Recognition of a NUMOD4 domain-containing protein by a nanobody

The surface covered by this nanobody comprises the end of a helix, the loop that follows it, and neighbouring strands and loops, with hydrophobic and charged side chains side by side. It belongs to a NUMOD4 domain-containing protein from Bacillota.

Target sequence: MEVWRDIEGYEGLYQVSNLGRVRSLKKNKMIMKPFVNEEGYLRITLLKDRKKNNLRVHRLVAKAFIYNKGNKPEVNHINAIKNDNRVNNLEWVTPKENMKHANDLGLIKRRKRKVI

Starting nanobody: QVQLQESGGGLVQAGGSLRLSCAASGGTSRIFTVAWFRQAPGKAREFAAGINWIADRTDYEDSVKGRFTISRDNAKNTMYLQMNSLKPEDTAVYYCAASEYVLQGDFSDEDEYDYWGKGTQVTVSS

Structure prediction before any mutation:
């Protein structure tokens, strides 16, 4: 089941889904195509008031759907697959928790770039 | 805004079954986690069962696991608690609770729920 919520600051303009998709309400709910940055994260460019803003899709999903108990600064991909932005694969973490997760998965030898 | 209404409580013999319902109204597209809590006479309210709507995760308190099943009907905006093999220890007021978010931890923290029903009495006679 795919559900959609307004993206904070873009109410009436753009929405994000629990499956990691972004849609434009201006364009008849057209699904937008994100791009992959050098670090493997999906990003999307949103337009409001003639200003473009480049945002991280995994953070949009987490902000819309996941309760951030403790107001933690980072969003982690639980399976370490950076383009899997389904809500089931995301969690709010501190930098310490993020490093512990990477260590538990054996990723510390090549440190993961932390993305907020 | 969101309102929760429990139903289906009542008096039942030990070993019997009941099905509780929690009907949601008033902005229900915002509800992503729903749970049942219960409070036996003279005891603190405790978690019984919970479900994330969009994360496909359920959880149960150990004493009800295998006997209680939480489910939902999206078309009716209704959550159900099927209670089988009921015991006198299951006697309590059962409360439906809902959150606008997917809960990241366990479901037992009452402070994470935004909306509460009034409760429905379940009485299991020996």
């Amino acid at each position: 089941m795919e559900v959609w919520r307004d993206i904070e600051g873009y109410e009436g303009l753009y929405q994000v889904s629990n499956l990691g998709r972004v849609r434009s309400l201006k364009k008849n709910k057209m699904i937008m195509k994100p791009f992959v940055n050098e670090e493997g994260y999906l990003r999307i460019t949103l337009l409001k008031d003639r200003k473009k803003n480049n945002l991280r899709v995994h953070r949009l999903v987490a902000k819309a759907f996941i309760y951030n108990k403790g107001n933690k600064p980072e969003v982690n991909h639980i399976n370490a697959i950076k383009n899997d932005n389904r809500v089931n694969n995301l969690e709010w973490v501190t930098p310490k928790e993020n490093m512990k997760h990477a260590n538990d998965l054996g990723l510390i030898k090549r440190r993961k770039r932390k993305v907020i | 805004q969101v309102q929760l209404q429990e139903s289906g409580g009542g008096l039942v013999q030990a070993g019997g079954s009941l099905r509780l319902s929690c009907a949601a109204s008033g902005g229900t597209s915002r509800i992503f986690t729903v749970a049942w809590f219960r409070q036996a006479p003279g005891k603190a309210r405790e978690f019984a069962a919970g479900i994330n709507w969009i994360a496909d995760r359920t959880d149960y308190e150990d004493s009800v696991k295998g006997r209680f099943t939480i489910s939902r009907d999206n078309a009716k905006n209704t959550m159900y608690l099927q209670m089988n093999s009921l015991k006198p220890e299951d006697t309590a007021v059962y409360y439906c609770a809902a959150s606008e978010y997917v809960l990241q931890g366990d479901f037992s923290d009452e402070d994470e729920y935004d909306y509460w029903g009034k409760g429905t009495q379940v009485t299991v006679s020996s």

All structures and binding changes described here are computed predictions, not laboratory measurements. Residues are numbered sequentially along each chain, not by an antibody convention. Each mutant is made from, and compared with, the best design so far, called the parent sequence.

1. Two replacements are made in the binder's CDR3: Tyr101 to Asp and Gln104 to Tyr. Tyr101 rests on target Phe65, Ile66 and Tyr67, while Gln104 lies against target Glu91 and hydrogen-bonds to the Trp92 backbone. The predicted outcome for binding is a steep decline, and the parent sequence stays. The mutant cannot be placed reliably on the target, and the loss cannot be assigned to either replacement.

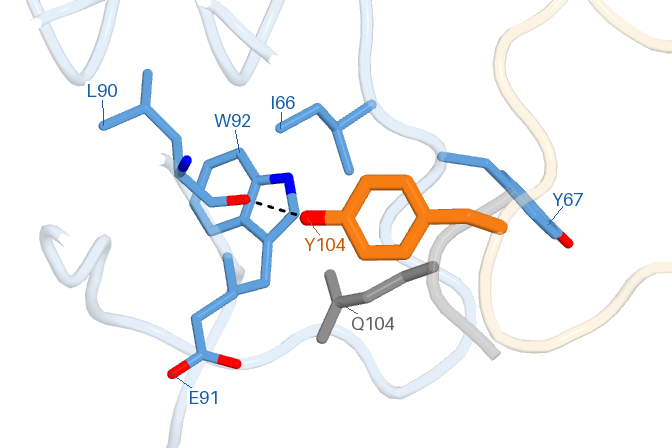
Gln104 to Tyr near target Ile66, Glu91 and Trp92, with the old side chain gray, the new one orange and target residues blue. Here and below, any dashes link polar atoms that lie close in one sampled model; some don't hold up in repeat predictions, and the text doesn't count them.

2. Binder Glu100, in CDR3, is changed to Asn. Its backbone hydrogen-bonds to target Arg5. Modelled binding moves upward, and Asn100 is carried forward. The backbone bond persists, so the contacts do not explain the gain.

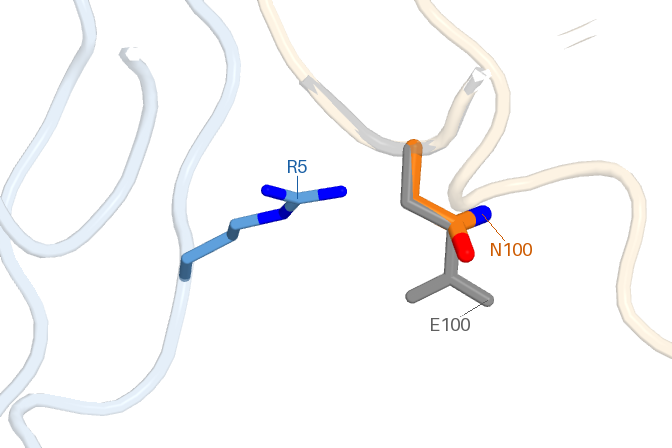
Glu100 to Asn, with target Arg5.

3. In CDR2, binder Ala55, which only grazes target Val87 and Asn88, is changed to Lys. Following this replacement, the complex is predicted to be about equally stable, and alanine stays. The lysine lies against Asn88 and hydrogen-bonds to the backbone of target Leu90, while binder Phe32, Ile54 and Gln104 also gain contacts. The cost of ordering a long, flexible side chain may offset these additions.

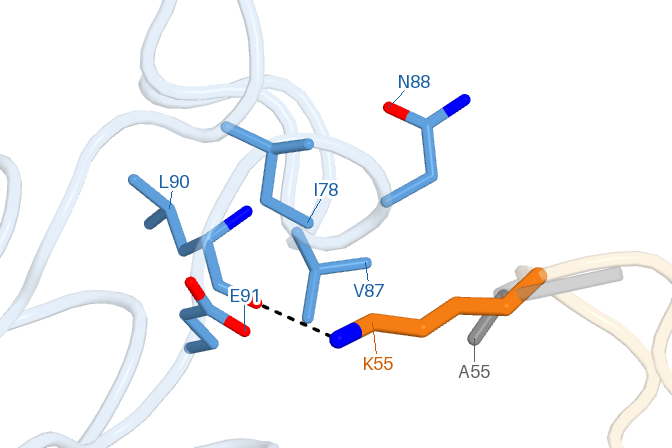
Ala55 to Lys near target Val87, Asn88 and Leu90, with the old binder laid onto the new pose.

4. A single change is made to the binder: Tyr101 to Ser. In the parent sequence the tyrosine spans target Ala64, Phe65, Ile66 and Tyr67. The computed outcome is a large decline in binding, and the mutant is dropped. No dependable bound arrangement emerges, probably because serine is too small and polar to cover this junction of helix and loop.

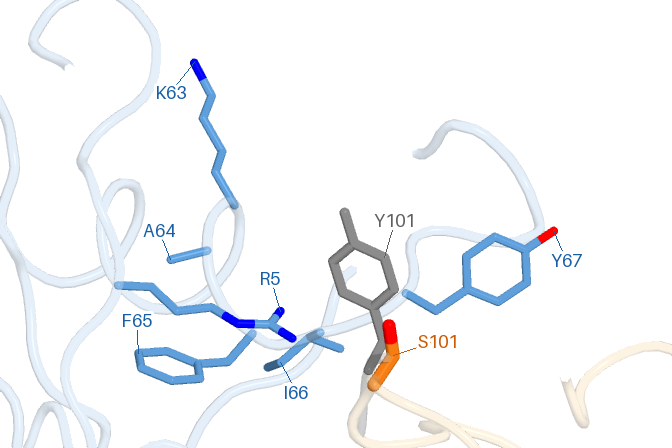
Tyr101 to Ser, with target Ala64, Phe65, Ile66 and Tyr67.

5. Binder Glu112, in CDR3, is shortened to Asp. The glutamate touches target Tyr67 and Lys69 and forms a salt bridge with the latter. Predicted binding rises, and Asp112 joins the parent sequence. Aspartate makes the same contacts, so the cause is uncertain; a shorter side chain may lose less freedom in forming the bridge.

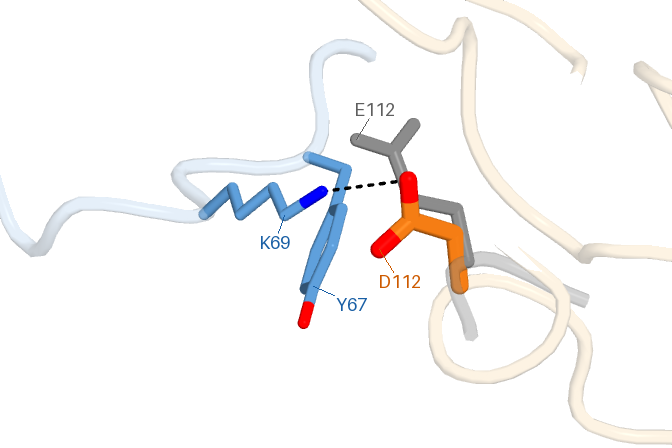
Glu112 to Asp, with target Tyr67 and Lys69.

6. This mutant combines Ile54 to Leu, in CDR2, with Tyr101 to Leu. Ile54 sits on target Phe65 and Val87, and Tyr101 on the stretch from Ala64 to Tyr67. Following these replacements, the modelled complex is far less stable, and neither is kept. Leu54 trades Val87 for target Asn18, and Leu101 reaches only Tyr67. Binder Arg30, Phe32 and Asp112 lose contacts, although Arg57 and Gln104 gain some. Poorer coverage of the helix end is a plausible cause, but the two replacements are not separated here.

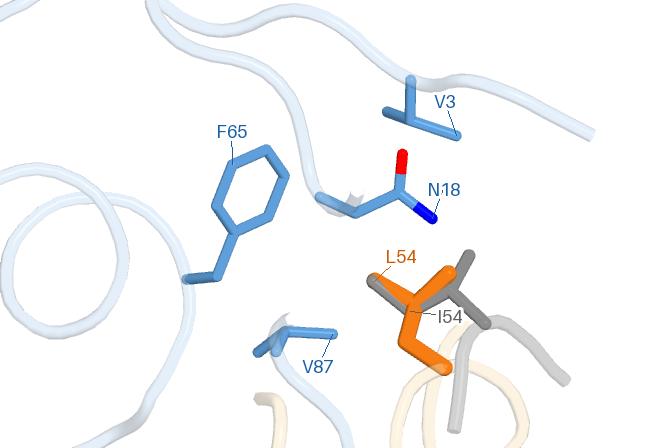
Ile54 to Leu, with target Val3, Asn18, Phe65 and Val87.

7. The binder receives Phe32 to His, in CDR1, and Asn100 to Gly. Phe32 lies against target Val3, Arg5 and Phe65, and the Asn100 backbone bonds to Arg5. The expected outcome for binding is a decline, so the parent sequence stands. His32 exchanges its packing for a hydrogen bond to Arg5, while Gly100 retains the backbone bond. Lost nonpolar contact, a loop loosened by glycine, or both may be responsible.

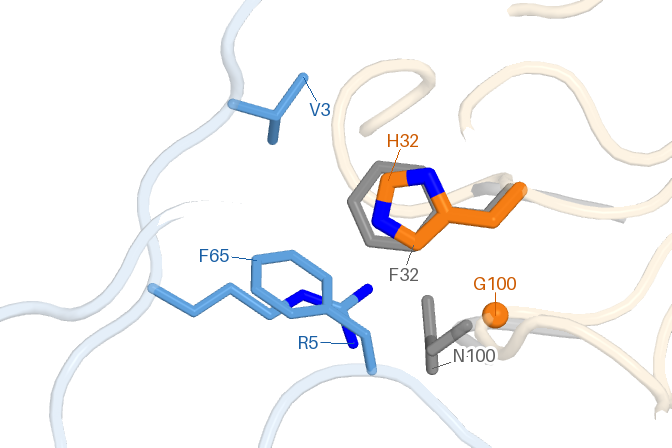
Phe32 to His and Asn100 to Gly, with target Val3, Arg5 and Phe65.

8. Binder Tyr101 is changed to Phe, removing the hydroxyl from the ring that covers target Ala64 through Tyr67. Computed binding moves neither clearly up nor down, and tyrosine is retained. Phenylalanine touches the same residues, which suggests that the ring does the work and the hydroxyl adds little.

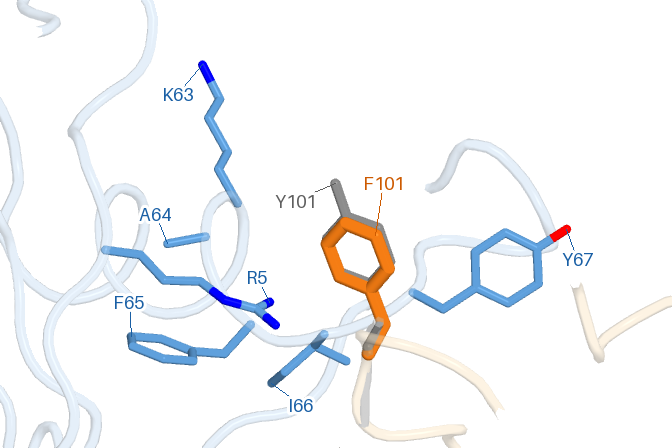
Tyr101 to Phe, with target Ala64, Phe65, Ile66 and Tyr67.

9. Tyr101 to Leu is now made alone, putting a branched aliphatic group in place of the binder's ring on that same stretch. Following this replacement, the complex is predicted to be much less stable, and the mutant is discarded. Its position on the target is too uncertain to yield contacts. Hydrophobicity alone seems insufficient at a site that apparently needs a broad, flat side chain.

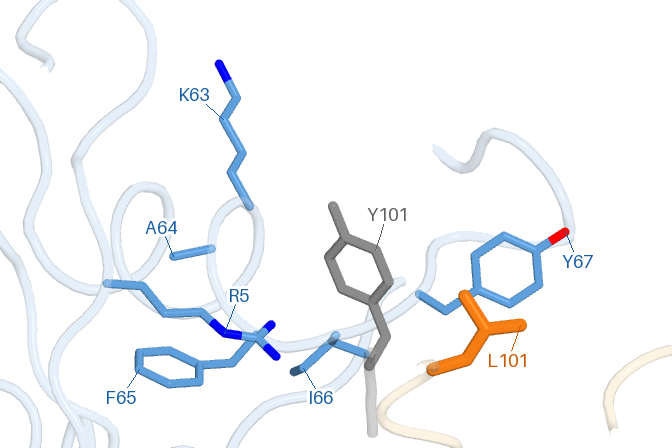
Tyr101 to Leu, with target Ala64, Phe65, Ile66 and Tyr67.

10. Two changes are made to the binder: Tyr101 to Leu and Asp112 to Ser. The tyrosine covers target Ala64 through Tyr67, and the aspartate touches Tyr67 and pairs with Lys69. The predicted outcome is a large decline in binding, and both are set aside. Leu101 reaches only Phe65 and Tyr67, Ser112 keeps Tyr67 but loses Lys69, and binder Gln104 shifts its hydrogen bond from target Trp92 to Leu90. Leu101 could account for the decline by itself, leaving the cost of the lost salt bridge unknown.

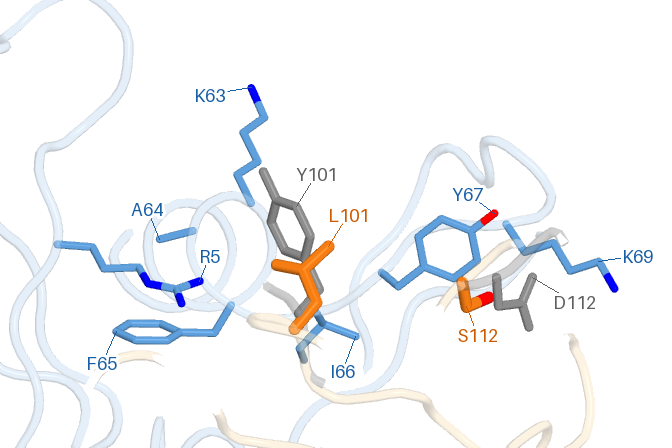
Tyr101 to Leu and Asp112 to Ser, with target Phe65, Tyr67 and Lys69.

11. Gln104 to Tyr is paired with Asp109 to Gly, both in the binder's CDR3. Gln104 lies along target Glu91 and Trp92 and bonds to the Trp92 backbone, while Asp109 forms a salt bridge with target Lys69. Modelled binding moves sharply downward, and the parent sequence is unchanged. Tyr104 touches target Ile66 and Glu91 but not Trp92, and Gly109 scarcely reaches Lys69. Either loss may matter, and a new bridge from binder Asp106 to Lys69 evidently does not compensate.

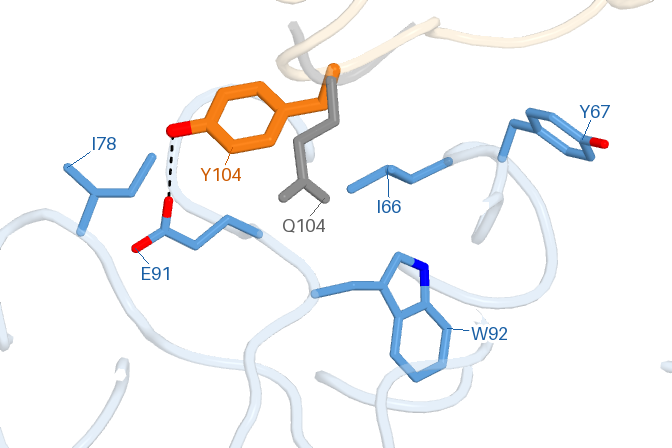
Gln104 to Tyr, with target Ile66, Glu91 and Trp92.

12. Binder Gln104, which contacts target Glu91 and Trp92, is changed to Val. Following this replacement, the computed complex is far less stable, so glutamine stays. Valine merely brushes target Ile66 and Glu91, and the hydrogen bond is gone. The site probably requires both the reach of glutamine and its amide group.

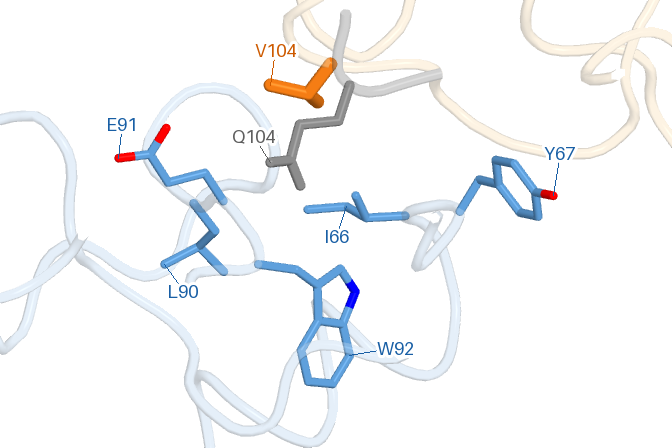
Gln104 to Val, with target Ile66, Glu91 and Trp92.

13. Two replacements are made in the binder's CDR1: Ser29 to Asn and Arg30 to Asp. Ser29 has no lasting contact with the target, and the Arg30 backbone bonds to target Arg5. The predicted outcome for binding is an improvement, and both are carried forward. Asn29 still lacks a regular partner, whereas Asp30 keeps the backbone bond and adds a salt bridge to Arg5. Reversing a positive charge beside that arginine is the likelier explanation, although neither replacement is tested alone.

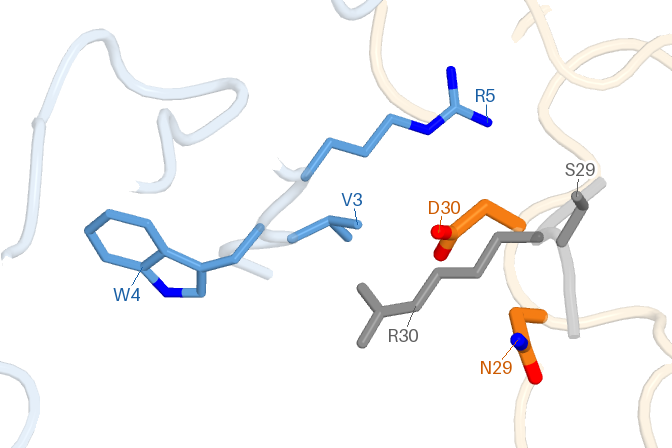
Arg30 to Asp and Ser29 to Asn, with target Val3, Trp4 and Arg5.

14. This mutant combines Phe32 to Leu with Tyr101 to Trp. Phe32 rests on target Val3, Arg5 and Phe65, and Tyr101 on Ala64 through Tyr67. Relative to the parent sequence, predicted binding moves upward, and both are kept. Leu32 touches only Arg5, Trp101 covers the same residues as tyrosine, and binder Ile54 gains contact with target Asn18. The larger ring may cover the patch more fully while leucine makes room, but their contributions cannot be separated.

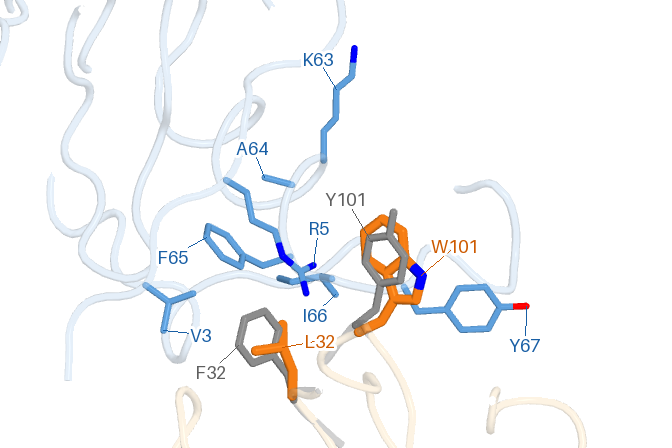
Tyr101 to Trp and Phe32 to Leu, with target Val3, Arg5 and Ala64 through Tyr67.

15. In CDR3, binder Val102 is changed to Asp. The valine lies against target Phe65 and Ile66, and its backbone hydrogen-bonds to those of Phe65 and Tyr67. Following this replacement, the modelled complex is less stable, and valine stays. Asp102 preserves the backbone bonds but loses the packing. Binder Gln104 shifts from target Trp92 to Leu90 and binder Ala55 leaves Asn88, although binder Asp106 gains a bridge to Lys69. A carboxylate is probably ill suited to these nonpolar neighbours.

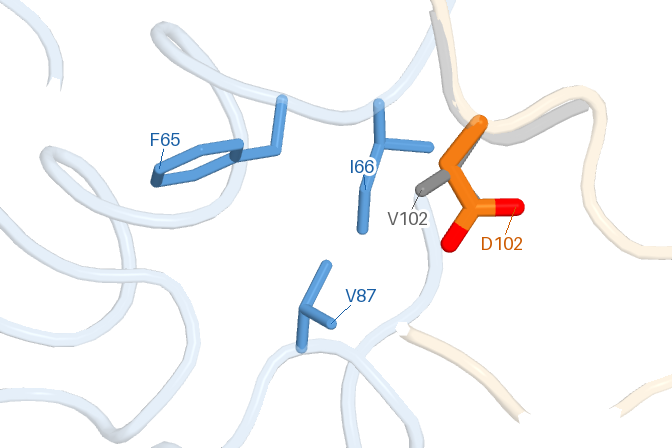
Val102 to Asp, with target Phe65, Ile66 and Val87.

The best design is mutant 14, which carries Ser29 to Asn, Arg30 to Asp, Phe32 to Leu, Glu100 to Asn, Tyr101 to Trp and Glu112 to Asp. Its interface is modelled with confidence, and its predicted binding is far better than that of the starting nanobody.

Final sequence: QVQLQESGGGLVQAGGSLRLSCAASGGTNDILTVAWFRQAPGKAREFAAGINWIADRTDYEDSVKGRFTISRDNAKNTMYLQMNSLKPEDTAVYYCAASNWVLQGDFSDEDDYDYWGKGTQVTVSS

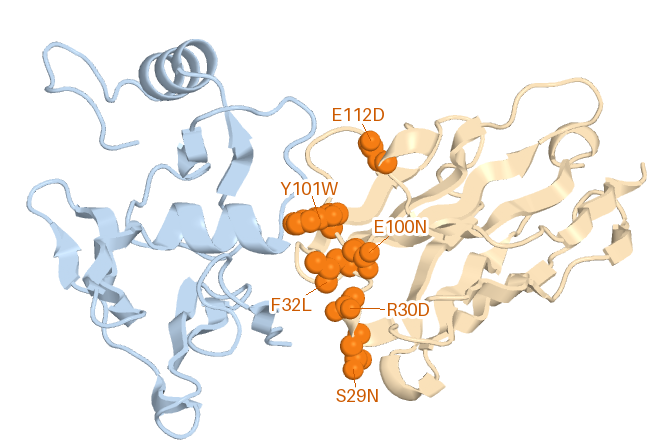
The final complex, with the target pale blue, the binder pale orange and side chains that differ from the start as orange spheres.

The predictions favor an interface carried by the binder's CDR3: an aromatic ring at position 101 over target Ala64 through Tyr67, a nonpolar valine at 102 paired with the target backbone, and glutamine at 104 reaching target Trp92. Around this core, acidic residues at binder positions 109 and 112 face target Lys69, with Asp preferred to Glu at 112, and binder Ile54 covers target Phe65 and Val87.

Near target Arg5, the predictions prefer Asn to Glu at binder position 100. Asp30 and Leu32 also appear suitable there, although each arrives with another replacement and the Asp30 salt bridge is not seen in the final model. The changes to avoid are a nonaromatic residue at 101, aspartate at 102 and a short nonpolar side chain at 104. Tyrosine at 104 and histidine at 32 are also suspect, though only on the evidence of paired replacements.